Mutations in a minibinder designed against DpgB

The target was DpgB, an enoyl-CoA hydratase from Actinacidiphila acididurans. Its site was a mostly helical surface, with a patch of small and hydrophobic side chains bordered by acidic and basic ones.

Target sequence, which may be one domain of the protein: MVLRTAPVTAGGREVARVDLDLSVPLTAETVAAVGDACARATASASPLLILRLTGGAATDVPWPGQVDVYLVNKWEGALRRLERLDAYTVAVLDGRCSQGAFELLLATDHHLATHESTVSLSGRTDGVWPGALLHRLVHQVGLAKARRLALLPADLDAAALMDLDVLDNLVVDAESGIAEVVARAGGVDGTEVAVRRQLLLDAVTVGYEDALGTHLAACDRALRRAKAGV

Starting binder, 81 residues: MKLSDDEKFERISREAERRFRRYLKENYDEEKAERILERFYEEEGEEIFSIAYSMLRSFTRRSIIRFLVFSLKLFTKDIER

Structure prediction before any mutation:
Amino acid sequence: MVLRTAPVTAGGREVARVDLDLSVPLTAETVAAVGDACARATASASPLLILRLTGGAATDVPWPGQVDVYLVNKWEGALRRLERLDAYTVAVLDGRCSQGAFELLLATDHHLATHESTVSLSGRTDGVWPGALLHRLVHQVGLAKARRLALLPADLDAAALMDLDVLDNLVVDAESGIAEVVARAGGVDGTEVAVRRQLLLDAVTVGYEDALGTHLAACDRALRRAKAGV
Amino acid sequence: MKLSDDEKFERISREAERRFRRYLKENYDEEKAERILERFYEEEGEEIFSIAYSMLRSFTRRSIIRFLVFSLKLFTKDIER
């Protein structure tokens, strides 16, 4: 964790920001760092969670390193927690990033990278690691682009990620990108973002006729809240 | 012979309650889960289940169950604010 002045909204409210170095293999500490980021956003009731994802120097240990299925399941649990967070979530790639950073980014709402950033899709010596990304990637970019991106080991630069619709924007540097998104989105209600996000994610996998129930529940709640003055 | 609206609703309500309890058990300890469920029924139950009943003629069974379950999930978000 790197000490930084917390980003501040136009209204003077501090927002949660965590800088994560994902150049190392997947460990219990990696999982805990993501959980801690979510917990910080929750504890401060932050409308945003901003993750600056760094890869740091090159590493000779490809993601995920030495793991078992229990650790992999815990990693996916951390990503699901992030996806459900009552905040608008933003990931910023800053530098040479691992596949772990890519997996984490795909679990967030808004995807930024510096122009120089790269991600490495790595494999074990016996093949490409499936990773906690394939399902989310297909849902974001479609099967054709996902096949081109993820079936073989690759290093992908920021331009390629932008062209494949993985990124929402390229930024001059991480700090200016963070400042801009805080200025634009800092006034949101994080709980309301989470409700709308759930409706969007459900639309990908649930047929329209079955999804209408969640839509009506969200509308009914909104009407109840308006009636009660909250 | 087809099921009546009341019979369809009873089956839907039973399935929804099983899902309520599963969701709460996964997210809260047993005592808190029971208190949340009781509070949900007390504060929102009449209206939520009335809306669900009105949905029987136009919505799929899955959609009505999703309405009920998501209503509980939203309730838990709101009590934690």

The binder met DpgB through its second and third helices and the adjoining loops, mainly along the target helix that carries E209 to R225. Every structure and binding outcome described here was predicted by computation, and none was measured. Each trial was built on the current lead, meaning the best design up to that point, and compared with it. All mutations were in the binder.

Trial 1 made T60R/S71W/L72V in the starting design. T60, in the loop before helix 3, had hydrogen-bonded to target D210. On helix 3, S71 had only grazed target A217, and L72 had no consistent target contact. Computed binding went down sharply, and the mutations were dropped. The variant could not be placed reliably on DpgB, so there were no new contacts to show which change was responsible.

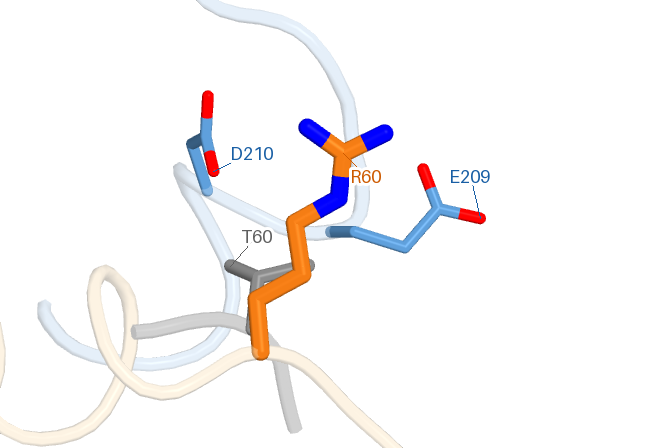
T60R is shown beside target E209 and D210, with the old side chain in gray, the new one in orange and the target residues in blue. Here and below, any dashes link polar atoms that lie close in one sampled model; the text follows the consensus of the predictions, so the two can differ.

Trial 2 made R11L/T60R/S71W, again replacing the threonine bonded to target D210 and the serine near target A217. R11, on helix 1, had no regular partner on DpgB. The modelled interaction got much weaker, with no dependable binding position, and the starting design stayed. The shared T60R/S71W pair was a possible cause, but neither trial separated it from the accompanying mutation.

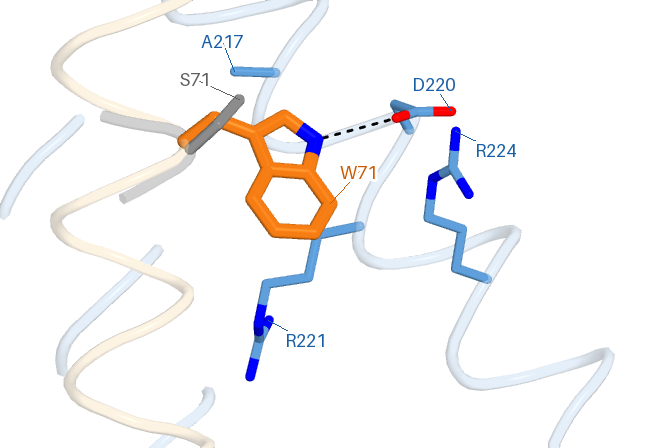
S71W is shown with target A217, D220, R221 and R224.

Trial 3 tested M55Y alone, at a helix 2 methionine that had rested against target L216. Computed binding stayed about level, and the mutation was not kept. The tyrosine made no persistent contact with DpgB, which suggested that the methionine's contact contributed little in this design.

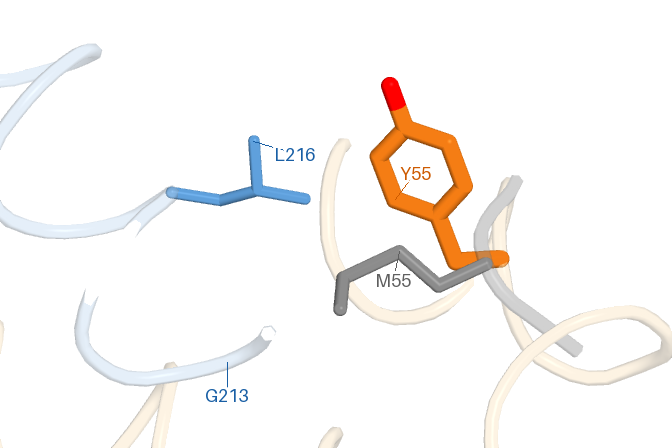
M55Y is shown near target G213 and L216.

Trial 4 combined I48K/F70L/D78R/R81K. I48 had brushed target D220 and R224, while F70 had packed against target Q198, T214 and A217. D78 had formed salt bridges with target R221 and R225. R81 lay near those same arginines but had paired with target D189 and E192. The set was expected to reduce affinity greatly and was discarded. No trustworthy complex emerged. Placing a positive charge at 78 beside arginines was a plausible cost, as was losing the ring at 70, but neither was isolated.

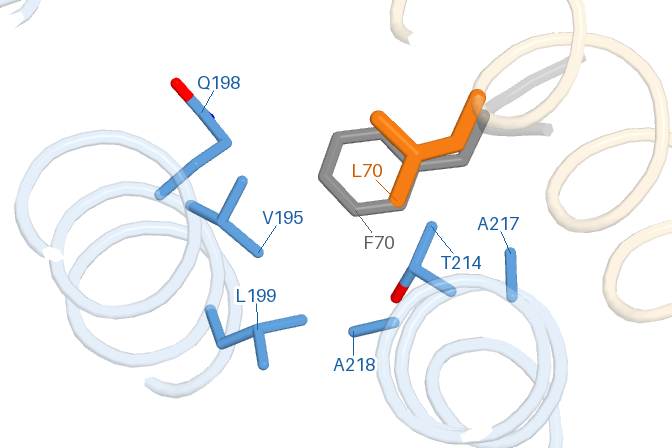
F70L is shown among target V195, Q198, L199, T214, A217 and A218.

Trial 5 introduced E43R/M55Q/T60I/F67Y. E43 had no stable target contact, M55 had touched target L216, and T60 had hydrogen-bonded to target D210. F67, on helix 3, had lain across target G213, L216 and A217. This variant was expected to be a far weaker binder and was set aside. Its placement was uncertain, though the added polar groups at 55 and 67 may have been a poor match for that nonpolar patch.

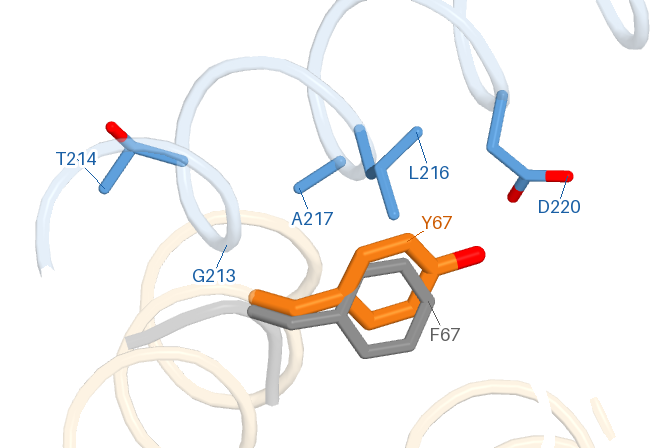
F67Y is shown against target G213, L216 and A217, with the variant laid onto the earlier design's pose.

Trial 6 made E44Y/I48V/R66K/D78N. E44 had leaned on target R224, and I48 had lightly touched target D220 and R224. R66 had lain along target V206, D210 and T214, and D78 had paired with target R221 and R225. Computed binding fell steeply, leaving the current lead unchanged. There was no well-defined complex to inspect. Asparagine cannot form the salt bridges that aspartate does, which offered one possible explanation among several.

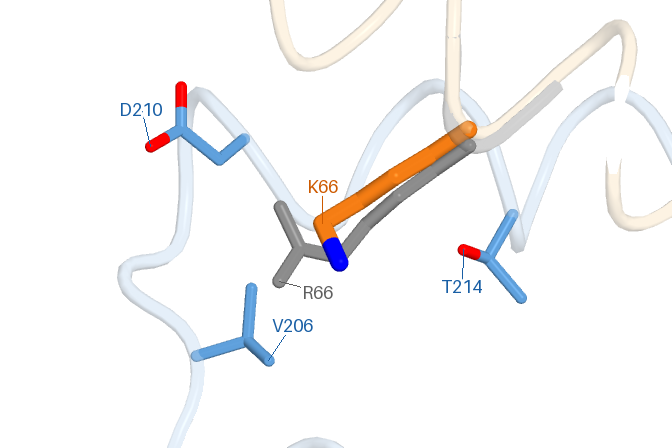
R66K is shown beside target V206, D210 and T214.

Trial 7 shortened an acidic side chain on helix 2 with E47D. The glutamate had packed against target R224 and formed a salt bridge with it, while lying near the like charge of target D220. The change was predicted to leave binding much the same and was not adopted. D47 kept the salt bridge but lost both the packing and the close approach to D220, effects that may have been small or may have cancelled.

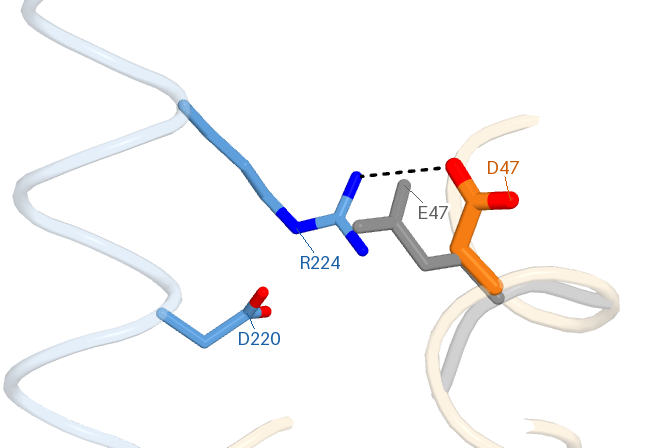
E47D is shown with target D220 and R224.

Trial 8 made E44L/T60R/S71W. E44 had rested on target R224, T60 had hydrogen-bonded to target D210, and S71 had scarcely reached target A217. The modelled interaction got stronger, and this variant became the current lead. R60 formed a salt bridge with target D210 and packed against E209. W71 spread over target A217, D220, R221 and R224 and hydrogen-bonded to D220, while L44 only skimmed R224.

The new charge pair and the broad indole surface probably helped. Yet the same T60R/S71W pair had been present in trials 1 and 2, so its effect seemed to depend on the third mutation. E44L may have enabled it, or L72V and R11L may have disturbed the binder's fold. The contacts did not settle this.

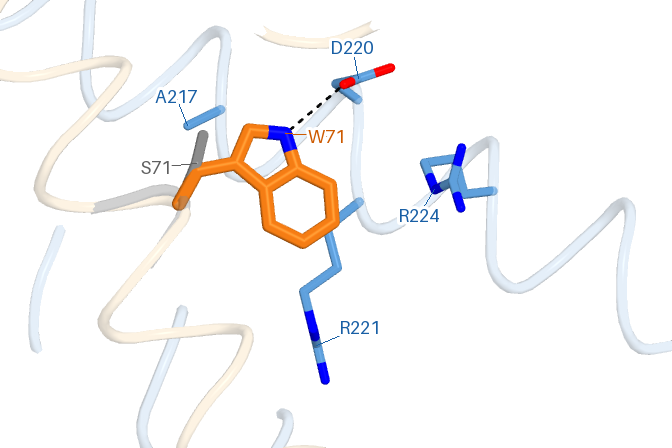
S71W is shown alongside target A217, D220, R221 and R224.

Trial 9 applied L44A/E47Q/I48F/F67Y to that design. L44 and I48 had made only glancing contact with target R224 and D220, respectively. E47 had held a salt bridge to target R224, and F67 had covered target G213, L216 and A217. The combination was predicted to weaken binding severely and was dropped, with no reliable bound arrangement. F67Y had also appeared in trial 5, hinting that a hydroxyl fitted badly there, although the lost charge at 47 or the added bulk at 48 could also have mattered.

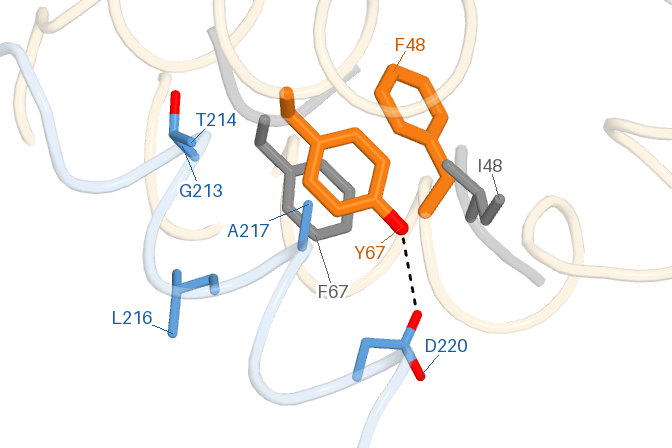
F67Y and I48F are shown with target G213, T214, L216, A217 and D220.

Trial 10 tested R60K/R62I/K77R. R60 and R62 had both formed salt bridges with target D210, and K77 had paired with target D86 while touching T191. Computed binding went far down, and none of the mutations was kept. The binder's position was left unresolved. Since R60K and K77R preserved charge, the loss of charge at 62 was a natural suspect, but lysine and arginine also differ in reach and hydrogen-bonding geometry.

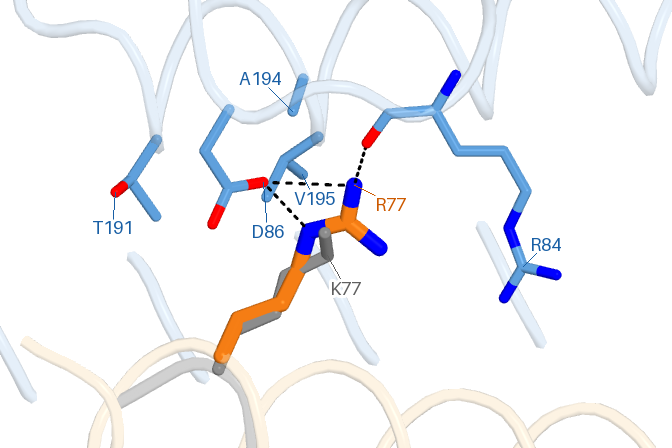
K77R is shown near target R84, D86, T191, A194 and V195.

Trial 11 made the single mutation D78Y. In the current lead, this helix 3 aspartate had sat against target R221 in a salt bridge. The tyrosine variant was expected to be a much weaker binder, so D78 stayed. No credible complex was obtained, but here the loss could be assigned to one position. A compact acid probably suited the target arginine far better than a bulky neutral ring, in keeping with trials 4 and 6, which had also removed the acid.

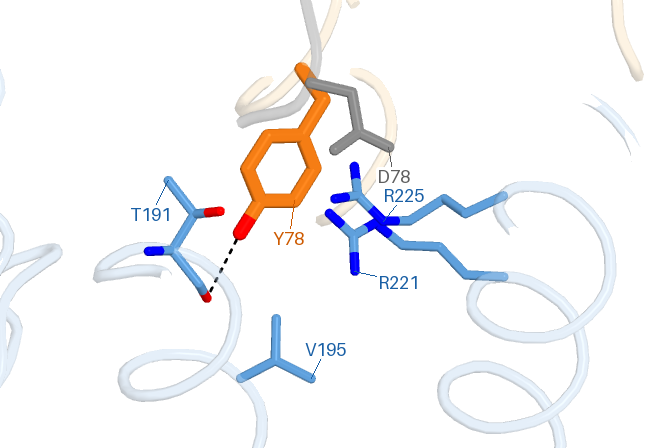
D78Y is shown with target T191, V195, R221 and R225.

Trial 12 introduced S63N/L74Y/R81D. S63, early in helix 3, had hydrogen-bonded to the target backbone at E209, D210 and G213. L74 had packed against target V195 and R221, and R81 in this design had merely lain near the like charge of target R225. The modelled interaction became far weaker, and the set was discarded without a clear binding position. Larger side chains at 63 and 74 may have crowded places where the helix approached the target closely.

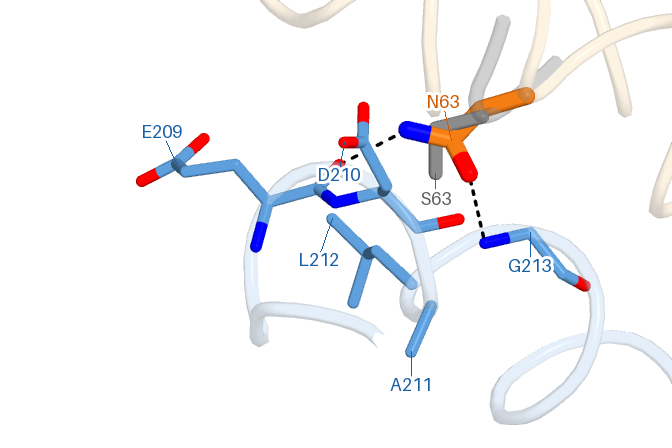
S63N is shown beside target residues E209 through G213.

Trial 13 made L44R/F59Y/R62V. L44 had just reached target R224, the loop residue F59 had rested on target L212, and R62 had packed against target D210 in a salt bridge. These mutations were expected to reduce affinity substantially and were not retained. The complex was too uncertain to yield contacts. As in trial 10, losing R62 may have mattered, though a new arginine near target R224 could also have been repelled.

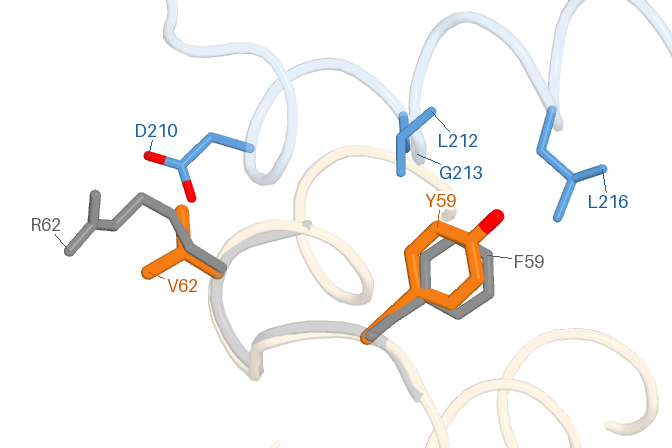
F59Y and R62V are shown with target D210, L212, G213 and L216, with the variant laid onto the earlier design's pose.

Trial 14 made L44E/S58T/R60T/W71S, restoring three starting residues and changing a loop serine that had no lasting target contact. L44 had grazed target R224, R60 had engaged target E209 and D210, and W71 had covered target A217, D220, R221 and R224. Computed binding went down, and the current lead was retained. E44 again packed against R224, T60 hydrogen-bonded to D210, S71 hardly met A217, and T58 found no regular partner. This supported the value of the trial 8 mutations as a group, without ranking them.

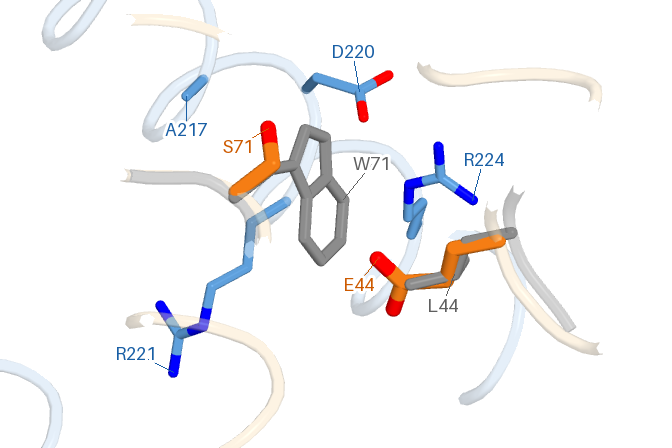
W71S and L44E are shown with target A217, D220, R221 and R224.

Trial 15 tested I51K, at a helix 2 isoleucine that had made only marginal contact with target L216 and D220. The mutation was predicted to strengthen binding and was carried forward. K51 lay against target D220 and formed a salt bridge with it, so the likely benefit was a long, positive side chain reaching an acid that isoleucine could not complement. Nearby contacts shifted too. Binder F59 gained target L216 and binder L74 gained target A217, while binder M55 left L216 and binder S63 lost its hydrogen bond to the target D210 backbone.

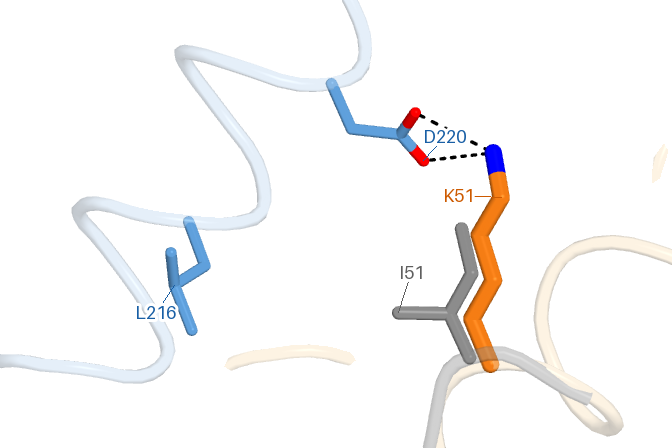
I51K is shown next to target L216 and D220.

Trial 16 combined Y53R/F59L/R66N/K73Q. F59 had packed against target L212 and L216, and R66 by then touched only target V206. Neither Y53 nor K73 had consistently met DpgB. The set was expected to enhance affinity, and the variant became the current lead. N66 hydrogen-bonded to the target backbone at D210, L59 kept only L212, and R53 and Q73 had no steady partners on the target. Binder M55 and S63 regained the contacts lost in trial 15, and binder E47 no longer sat close to target D220. The added backbone bonding and reduced repulsion may have helped, but no single mutation could be credited.

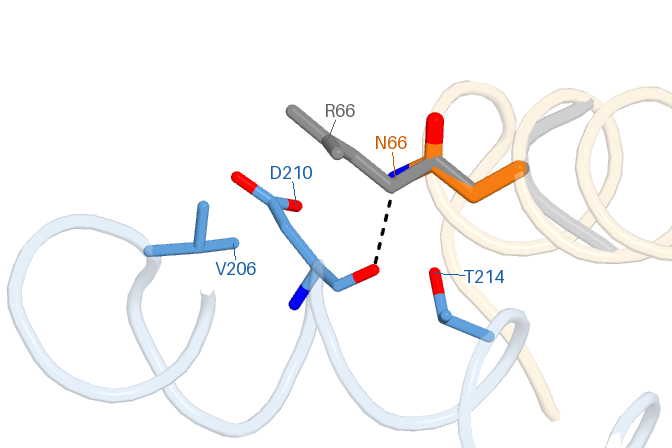
R66N is shown with target V206, D210 and T214.

Trial 17 made N66S/F67I/K77V. N66 had bonded to the target D210 backbone, F67 had lain over target G213, L216 and A217, and K77 had paired with target D86 and touched T191. The modelled interaction weakened greatly, and the mutations were dropped. No binding position could be assigned with confidence. The shorter side chains may have failed to reach their partners, and the beta-branched isoleucine and valine may also have destabilized helix 3.

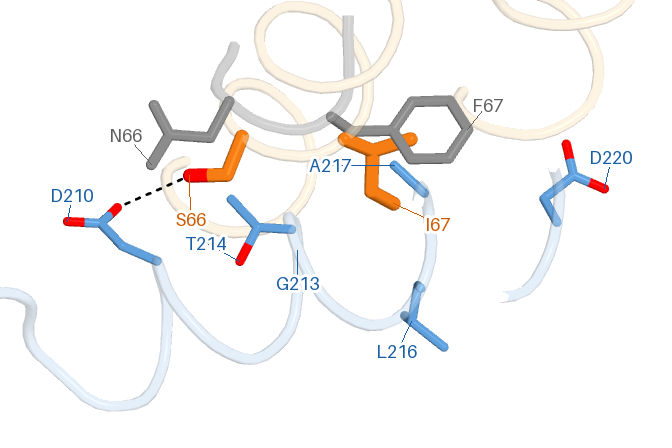
F67I and N66S are shown among target D210, G213, T214, L216, A217 and D220.

The best design overall came from trial 16. It carried E44L/I51K/Y53R/F59L/T60R/R66N/S71W/K73Q, had a confidently predicted interface, and was expected to be a far stronger binder than the starting design.

Final sequence: MKLSDDEKFERISREAERRFRRYLKENYDEEKAERILERFYEELGEEIFSKARSMLRSLRRRSIINFLVFWLQLFTKDIER

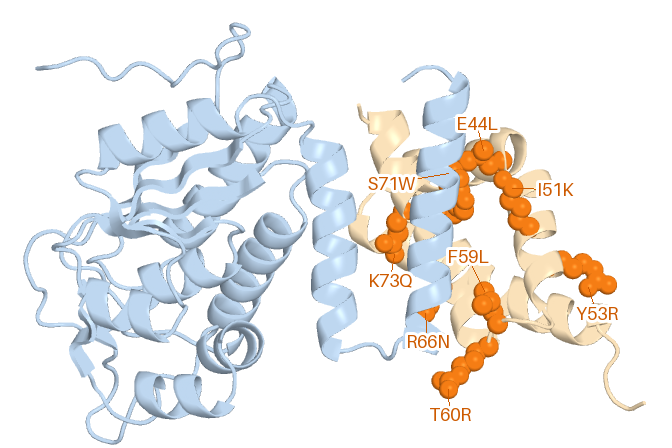
The whole final complex is shown with DpgB in pale blue, the binder in pale orange and the side chains that differ from the start as orange spheres.

Taken together, the predictions favored a binder that laid large hydrophobic side chains around target A217. Binder F67, F70, W71 and L74 formed this core, with M55 and L59 reaching target L216 and L212 at its edge. Small polar residues, binder S63 and N66, hydrogen-bonded to the target backbone. Around the core, the favored design matched the target's charges: binder K51 met target D220, R60 and R62 met target D210, K77 met target D86, and R81 met target D189 and E192. Binder acids at 47 and 78 faced target R224 and R221. Single mutations gave the clearest support to lysine at 51 and aspartate at 78, while M55Y and E47D made little predicted difference.

The predictions argued most directly against replacing the acid at 78. They also disfavored designs that replaced F67, removed the charge at 62 or 77, shrank F70, or enlarged S63 and L74, although those changes were only tested alongside others. Arginine at 60 and tryptophan at 71 were favored only in designs that also had leucine at 44, so the predictions supported keeping those three together.